# Meeting a Greasy, Charged Surface: A Minibinder Against a YafO Family Toxin

How does a small protein hold on to a surface that is oily and highly charged at once? The target here is a YafO family toxin from Stenotrophomonas, the toxic half of a type II toxin-antitoxin system. The site offers leucine, phenylalanine and proline side chains, which favor nonpolar partners. Around them stand acids and bases, which favor partners of opposite charge, and a loop with polar groups of its own. A binder must decide, position by position, which of these neighbors to answer.

The binder is a minibinder of 83 residues, with three helices joined by loops. Each step below makes one or more swaps in the parent, the best design so far, and a new parent is adopted only when a step improves on it. Structures and outcomes alike are computed; nothing here has been measured, and whether any of these designs binds is unknown.

Target sequence: MTVYLTNELRQALVDAGQNPDDLADLFEAWKARPEDEFNSPFFGKDGAYDYPKVYGERPLRHVHLPPLASKSAKERWRLDFLRRRMKRSNRALVYASRRNGDHLLIAVFDDPPGAHSTARNEPALMKRLAGIADAFIQDGVVVV

Starting binder sequence: EEMTDEDYKELAKKLERKKKKVEKLYKAALGPETGISFEDYYEEMKKAVEKRFSKSGMDPFEIEAMVLTLLEIRLERRLRRAA

Predicted starting complex, target first:
Amino acid sequence: MTVYLTNELRQALVDAGQNPDDLADLFEAWKARPEDEFNSPFFGKDGAYDYPKVYGERPLRHVHLPPLASKSAKERWRLDFLRRRMKRSNRALVYASRRNGDHLLIAVFDDPPGAHSTARNEPALMKRLAGIADAFIQDGVVVV
Amino acid sequence: EEMTDEDYKELAKKLERKKKKVEKLYKAALGPETGISFEDYYEEMKKAVEKRFSKSGMDPFEIEAMVLTLLEIRLERRLRRAA
Repeated sequence: MTVYLTNELRQALVDAGQNPDDLADLFEAWKARPEDEFNSPFFGKDGAYDYPKVYGERPLRHVHLPPLASKSAKERWRLDFLRRRMKRSNRALVYASRRNGDHLLIAVFDDPPGAHSTARNEPALMKRLAGIADAFIQDGVVVV
Repeated sequence: EEMTDEDYKELAKKLERKKKKVEKLYKAALGPETGISFEDYYEEMKKAVEKRFSKSGMDPFEIEAMVLTLLEIRLERRLRRAA
């Protein structure tokens, strides 16, 4: 298993005062042990975006990330982790996965404006990210 | 819904159990080779995480959970390479 990041995401994380390689390591830990609940304090609800499709496939996946701004939102996430409930937030990591077990981390949708708002209101962005995801899935392309 | 004092105690116990697991990995992977205590090794990673995420607004639980997860995956990689 190898976890890649797009150059765009890597730069965005650095600009936000975060470490891209630590995010990749956390993601690897989470994917390597899906049954290990302790690896889940950083990742919550996970699934494919229904849109956009590329040749009938859904190339984009997303996973909810811990809230950053509100103490009450952070406490709710943490309580959901402790109680083994589905963790939901308005932040998401957008990624793609190959059948060989490799992953590409593509973008973080932050709040504000929120991950749901971004996915609904920015169809040109979503189309661009789906193209990146499809190129990775089909051809292993990581450059962007 | 807010975490109670009892919830925070339960969370602290969960973190301590994870830390003991990571300490066992450290002793198996690196401890004999370096002569460095696990506590010093842990504190070095904690300082590094705090520095790398200084603008993120992470609280002490998030920092400790991240430190333990990063140490675990990195020590496990080292054990695989040694095997």

## The first loop and target Leu79

Step 1 is Met3Leu. The swap is predicted to be harmless, with no clear change, so the starting design remains the parent. Binder residue 3 sits in the loop before helix 1. Met3 lies against target Arg78 and Leu79, and its backbone hydrogen-bonds to target Glu75. Leu3 keeps the nonpolar contact and also touches Glu75, though that hydrogen bond is no longer seen. One nonpolar side chain replaces another of similar size, which probably explains the small effect.

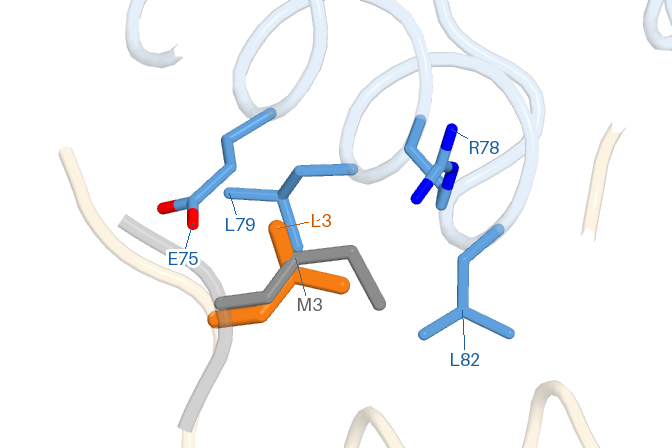
Met3Leu in the binder's first loop, with the old side chain gray, the new one orange, and target Glu75, Arg78, Leu79 and Leu82 blue. Each close-up shows one of several predicted models, with close polar atoms joined by dashes; some don't hold up in repeat predictions, and the text doesn't count them.

## Helix 1 beside target Phe38 and Phe81

Step 2, Leu15Glu, is also predicted to be harmless, and the parent stays as it is. Leu15, on helix 1, rests on target Phe38. Glu15 has no lasting contact with the target, so a nonpolar contact is given up for nothing visible in return. The likely inference is that the Phe38 contact contributes little in this design.

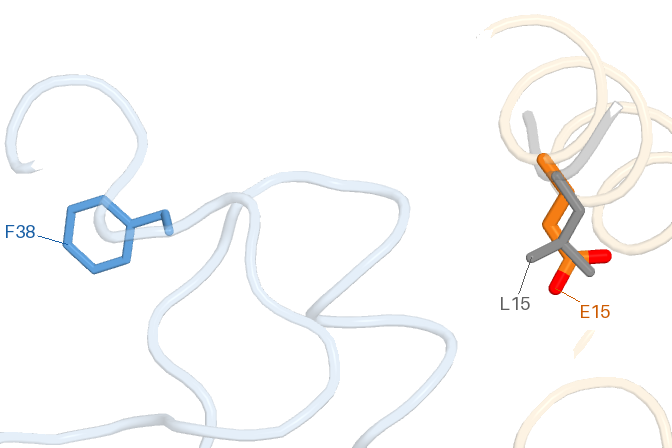
Leu15Glu on helix 1, shown with target Phe38.

Step 3 moves one residue back along the same helix, with Lys14Tyr. This swap is predicted to be helpful, a plain improvement, and the design carrying Tyr14 becomes the new parent. Lys14 forms a salt bridge with target Glu37 and lies against Phe38 and Phe81. Tyr14 gives up the salt bridge and the Phe38 contact but stays on Phe81. A largely nonpolar ring probably suits that phenylalanine better than a charged lysine does, enough to outweigh the lost ion pair.

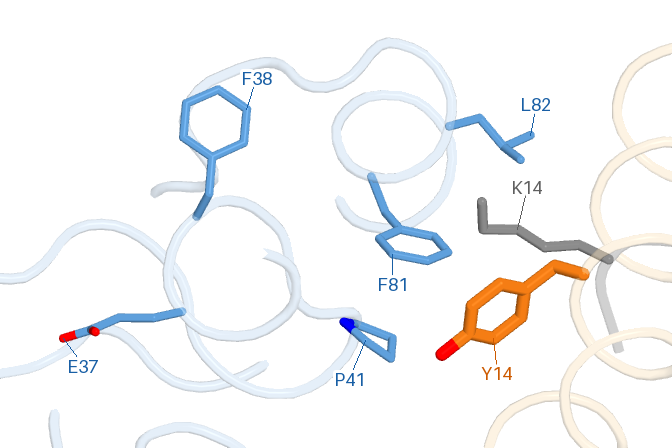
Lys14Tyr on helix 1, shown with target Glu37, Phe38, Pro41, Phe81 and Leu82.

## Helix 2 and the far end of helix 3

Step 4 joins two distant swaps, Lys55Thr + Glu76Tyr. Together they are predicted to be harmless, and the parent does not change. Lys55, on helix 2, has only a slight contact with target Ala16, and Thr55 has none that lasts. Glu76, near the end of helix 3, forms a salt bridge with target Arg33; Tyr76 merely brushes that arginine. Losing the ion pair carries no visible cost here, perhaps because binder Glu72 remains nearby as another acid, although the pair of swaps could also hide opposing effects.

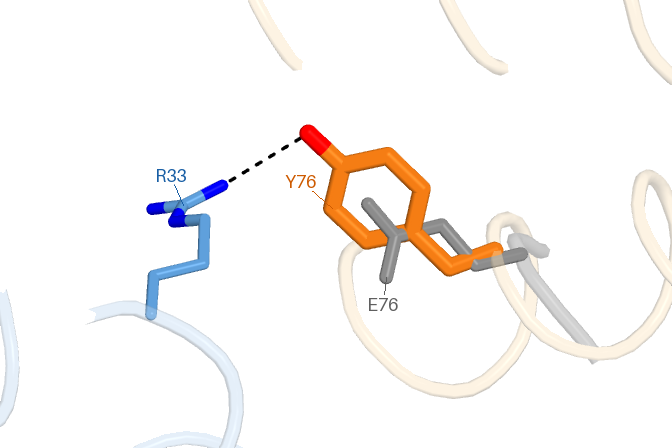
Glu76Tyr on helix 3, shown with target Arg33.

## Helix 2 and the Gly17 to Asn19 loop

Step 5 is Arg52Gln + Phe53Ala, two neighbors on helix 2. The pair is predicted to be helpful, again a plain improvement, and both swaps are carried forward in a new parent. Arg52 touches target Asn19 and forms a salt bridge with Asp22. Gln52 touches Gln18 and Asn19, and its side chain hydrogen-bonds to the backbone of Asn19 and to Asp22. Phe53 lies against Gln18 and Asp22, whereas Ala53 reaches nothing steadily. A polar, uncharged side chain plausibly suits this polar loop, but the step cannot divide the credit between the gain at 52 and the trimming at 53.

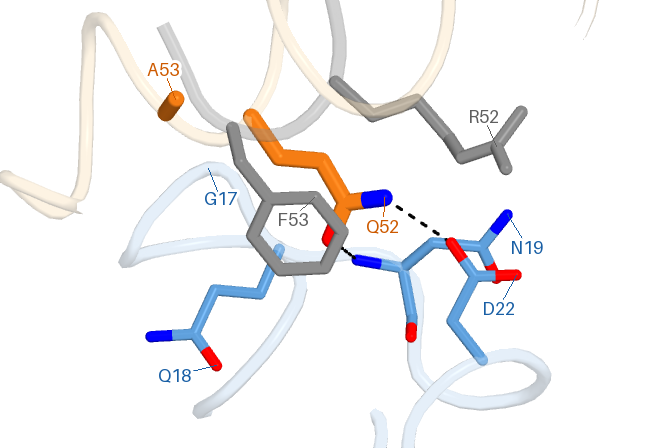
Arg52Gln + Phe53Ala on helix 2, shown with target Gly17, Gln18, Asn19 and Asp22.

Step 6, Ala48Asp, stays on helix 2 but turns to a position away from the target. It is predicted to be harmless, leaving the parent in place. Neither Ala48 nor Asp48 has a steady contact with the target. Two contacts elsewhere disappear, Glu10 on Leu82 and Lys55 on Gly17, without a visible penalty. A new charge this far from the target has little to act on, which fits the result.

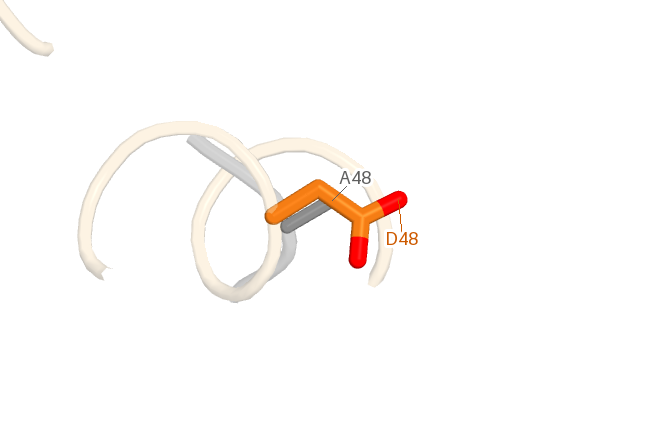
Ala48Asp on helix 2, where no target residue is close enough to be drawn.

## The first loop and target Glu75

Step 7 repeats Met3Leu, now in a parent that carries Tyr14, Gln52 and Ala53. Once more the swap is predicted to be harmless, and Met3 stays in the parent. Met3 now touches target Glu75, Arg78 and Leu79; Leu3 keeps the last two. The hydrogen bond from binder Tyr8 to Glu75 is also absent from the new model. As before, the similar size and nonpolar character of the two side chains offer the simplest explanation.

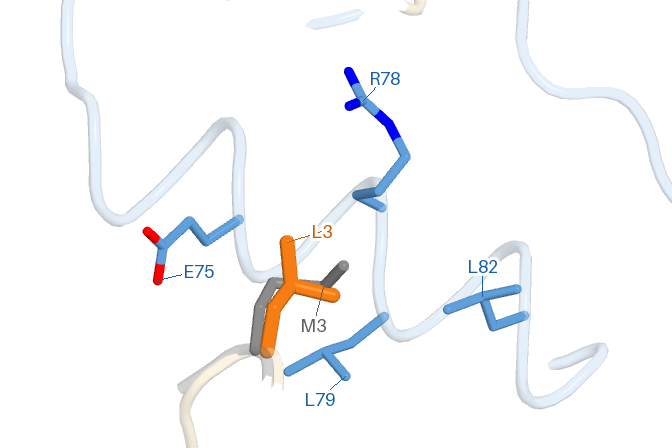
Met3Leu in the later parent, shown with target Glu75, Arg78, Leu79 and Leu82.

Step 8 adds a neighbor: Glu2Lys + Met3Leu. The combination is predicted to be harmless, and neither swap is carried forward. Glu2 makes slight contact with target Leu79, and Lys2 makes slight contact with Leu79 and Glu75. Reversing the charge places a base near an acid, yet no salt bridge forms between them. Leu3 again holds Arg78 and Leu79. The weak contacts at position 2 probably leave its charge with little influence.

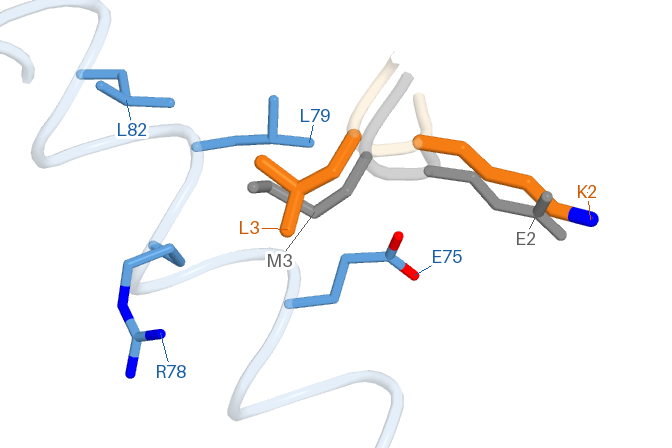
Glu2Lys + Met3Leu in the first loop, shown with target Glu75, Arg78, Leu79 and Leu82.

## Helix 3 along target Asp22 to Ala29

Step 9 is Ile73Tyr + Arg80Ala, both on helix 3. The two swaps together are predicted to be harmless, and the parent is kept. Ile73 packs against target Asp25, Glu28 and Ala29. Tyr73 keeps Glu28 and Ala29 and gains a hydrogen bond to Glu28, while leaving Asp25. Arg80 only grazes Glu28, and Ala80 does not reach the target. Tyrosine can offer both a nonpolar surface and a polar group, so it plausibly replaces isoleucine without much loss.

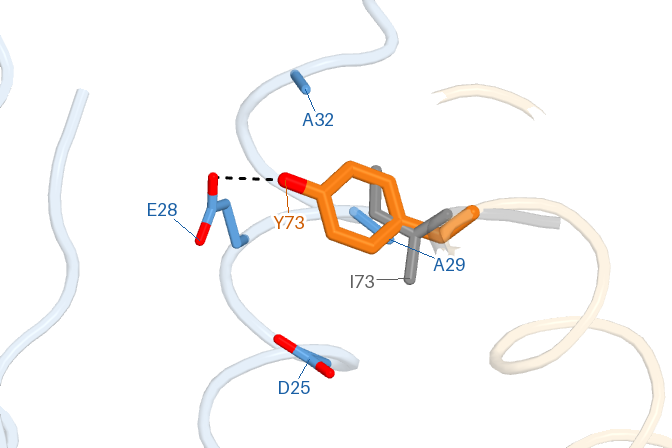
Ile73Tyr on helix 3, shown with target Asp25, Glu28, Ala29 and Ala32.

Step 10, Glu62Gln + Leu70Arg, changes two more helix 3 positions. This pair is predicted to be very harmful, a large loss, and the parent stands. Glu62 forms salt bridges with target Lys74 and Arg78; Gln62 loses both and has only light contacts with Phe42, Pro66, Pro67 and Leu68. Leu70 lies on Asp22, Asp25 and Leu26. Arg70 gains a salt bridge with Asp22 but no longer covers Leu26. On helix 2, Gln52 also loses its contacts with Gln18 and Asn19. Losing a charge at one position and a nonpolar side chain at the other could each do damage, and the step does not show which matters more.

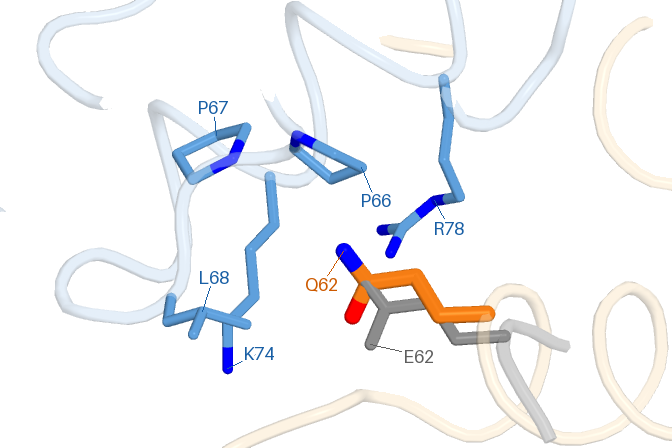
Glu62Gln on helix 3, shown with target Pro66, Pro67, Leu68, Lys74 and Arg78.

## The charged rims at target Arg83, Glu28 and Arg33

Step 11 removes charge from two helices with Glu10Ala + Arg77Ser. The result is predicted to be harmless, and the parent is unchanged. Glu10, on helix 1, touches target Leu82 and forms a salt bridge with Arg83; Ala10 keeps only the leucine. Arg77, on helix 3, forms salt bridges with Asp25 and Glu28, and Ser77 has no steady contact. The contacts alone do not explain why losing so many ion pairs costs so little.

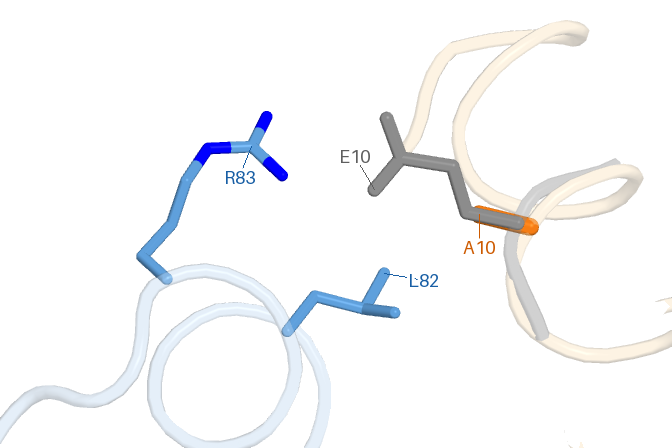
Glu10Ala on helix 1, shown with target Leu82 and Arg83.

Step 12 returns to an earlier position with Tyr14Leu + Glu76Ala. Together these are predicted to be harmless, and Tyr14 and Glu76 remain in the parent. Leu14 still packs on target Phe81 and adds a contact with Glu37. Ala76 gives up the salt bridge with Arg33. The comparison suggests that position 14 may need a nonpolar surface against Phe81 more than an aromatic ring, though the second swap clouds the test.

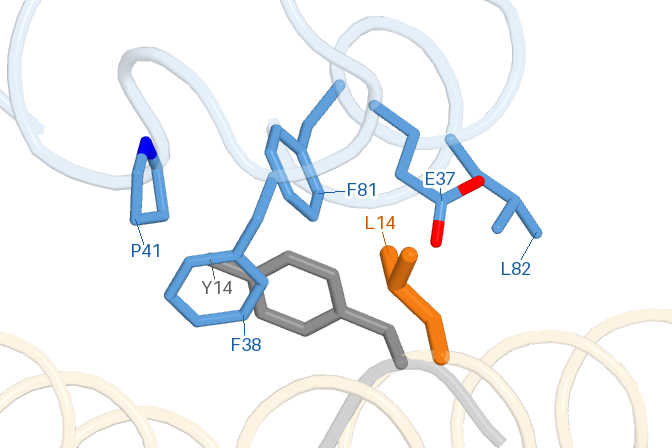
Tyr14Leu on helix 1, shown with target Glu37, Phe38, Pro41, Phe81 and Leu82.

Step 13 tests position 10 alone, with Glu10Met. The swap is predicted to be harmless, so Glu10 is retained. Met10 keeps the contact with target Leu82 and loses the salt bridge with Arg83. A nonpolar side chain is a natural partner for leucine, which may offset the missing charge pair.

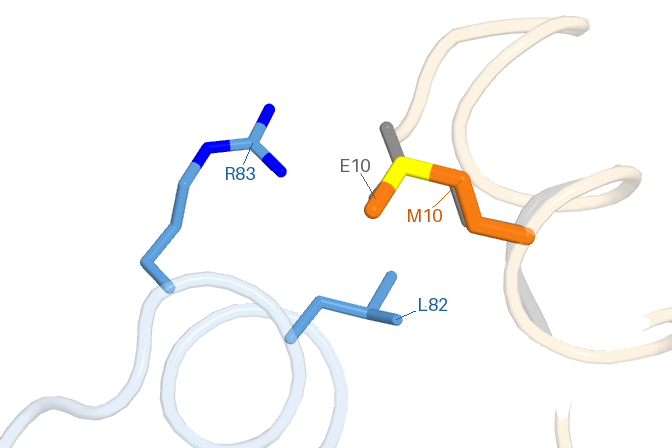
Glu10Met on helix 1, shown with target Leu82 and Arg83.

## The outer face of helix 2

Step 14 is Lys47Ala. It is predicted to be harmless, and the parent goes on unaltered. Position 47 has no steady target contact before or after the swap. The contact between binder Lys55 and target Gly17 drops out, with no clear effect. As at position 48, distance from the target is the likely reason.

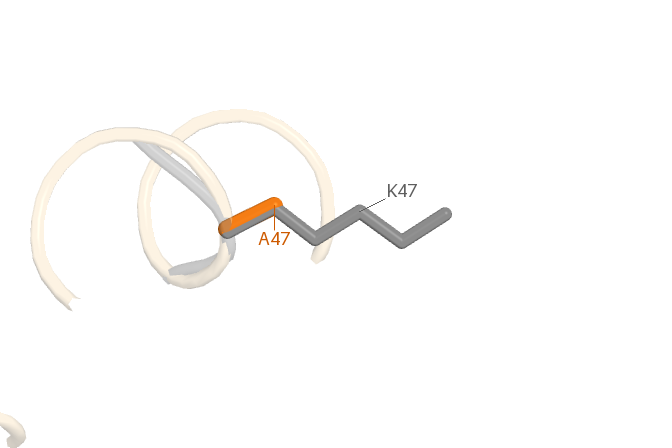
Lys47Ala on helix 2, where no target residue is close enough to be drawn.

## Helices 1 and 3 around target Arg78

Step 15 places charges at two nonpolar positions: Leu11Arg + Phe61Glu. The pair is predicted to be harmful, a plain loss, and is not carried forward. Leu11, on helix 1, packs on target Arg78 and Leu82. Arg11 keeps Leu82 but brings a second positive charge close to Arg78. Phe61, on helix 3, covers Pro41 and Arg78, while Glu61 has no steady contact. Like charges and lost nonpolar contact both offer plausible reasons, but their shares cannot be separated.

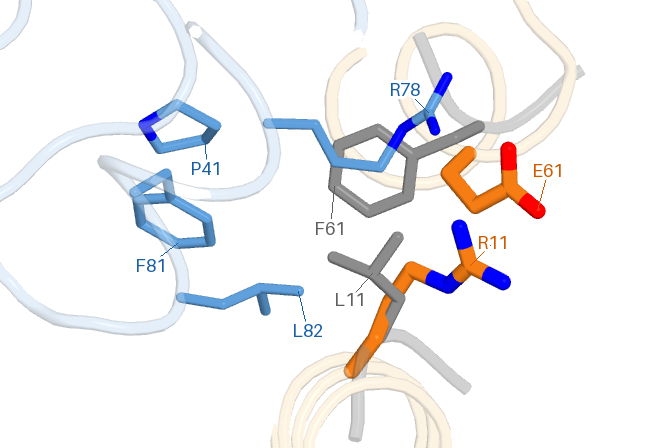
Leu11Arg + Phe61Glu on helices 1 and 3, shown with target Pro41, Arg78, Phe81 and Leu82.

## Target Leu82 and Arg33

Step 16, Glu10Ile + Glu76Leu, replaces two acids with nonpolar residues. The outcome is predicted to be harmless, and the parent keeps both glutamates. Ile10 stays on target Leu82 without the salt bridge to Arg83, and Leu76 only skims Arg33. At position 10, the surviving nonpolar contact may again make up for the lost charge.

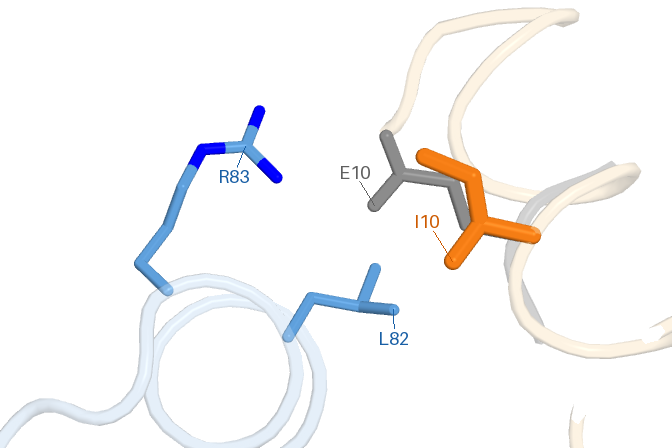
Glu10Ile on helix 1, shown with target Leu82 and Arg83.

## Target Asn19 and Ala29

Step 17 is Gln52Leu + Ile73Asn. This pair is predicted to be harmful, another plain loss, and the parent survives intact. Leu52 loses both hydrogen bonds made by Gln52, to the backbone of target Asn19 and to Asp22, and has only faint contacts with Gly17 and Asn19. Asn73 holds Ala29 but leaves Asp25 and Glu28. A nonpolar side chain cannot replace glutamine's hydrogen bonds, a likely part of the loss, while the smaller, polar Asn73 may add to it.

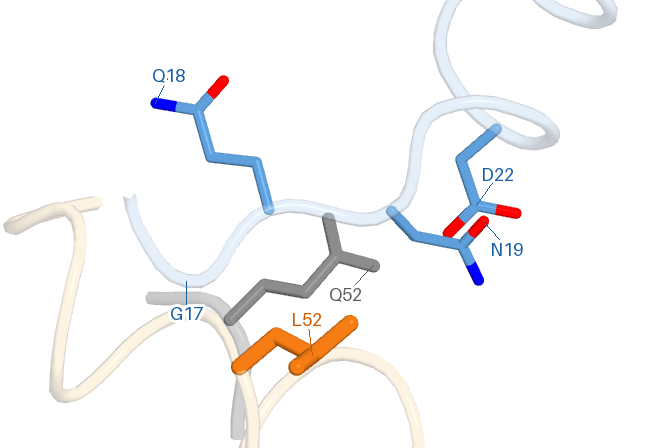
Gln52Leu on helix 2, shown with target Gly17, Gln18, Asn19 and Asp22.

## The assembled interface

The overall best is the design adopted at step 5, which carries Lys14Tyr + Arg52Gln + Phe53Ala. It is predicted to be far better than the starting design, and its modelled interface is a confident one.

Final binder sequence: EEMTDEDYKELAKYLERKKKKVEKLYKAALGPETGISFEDYYEEMKKAVEKQASKSGMDPFEIEAMVLTLLEIRLERRLRRAA

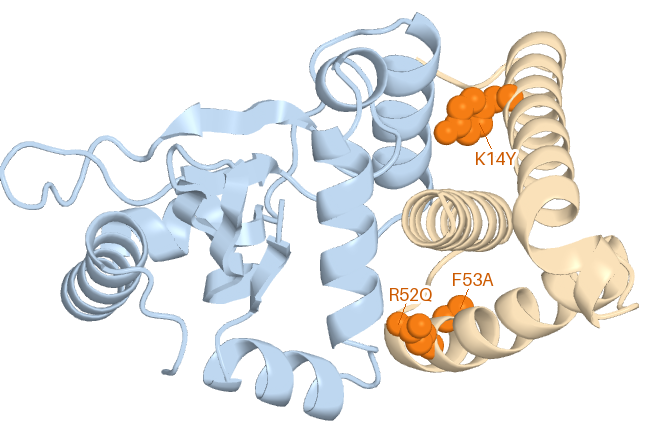
The whole final complex, with the target pale blue, the binder pale orange, and the side chains that differ from the start as orange spheres.

## What this target wants from a binder

The predictions favor a nonpolar side chain at binder position 14, facing target Phe81. Tyrosine improves on lysine, and leucine seems to serve about as well, although it was tried alongside another swap. They also favor keeping Leu11 and Phe61 nonpolar around Arg78, Leu82 and Pro41; charging both is costly, with the blame unassigned.

Beside the Gly17 to Asn19 loop, position 52 appears to want a polar, uncharged side chain that can hydrogen-bond to Asn19 and Asp22. Glutamine arrives in a helpful pair and its loss belongs to a harmful one, so the case is consistent but not isolated. Position 53 tolerates alanine in that same helpful pair.

On helix 3, the acid at position 62, facing Lys74 and Arg78, and the leucine at position 70, over Leu26, deserve caution: changing both brings the largest loss, without showing which matters more. Position 73 accepts isoleucine or tyrosine, while asparagine appears only in a harmful pair.

Other positions are more forgiving. Position 3 takes methionine or leucine, and position 10 takes glutamate or a nonpolar residue against Leu82. The salt bridges from Glu76 and Arg77 look dispensable in the combinations tried, and positions 47 and 48 lie too far from the target to offer much. The predictions therefore favor matching nonpolar surface first, using polar groups where the loop can answer them, and avoiding the assumption that every salt bridge earns its place.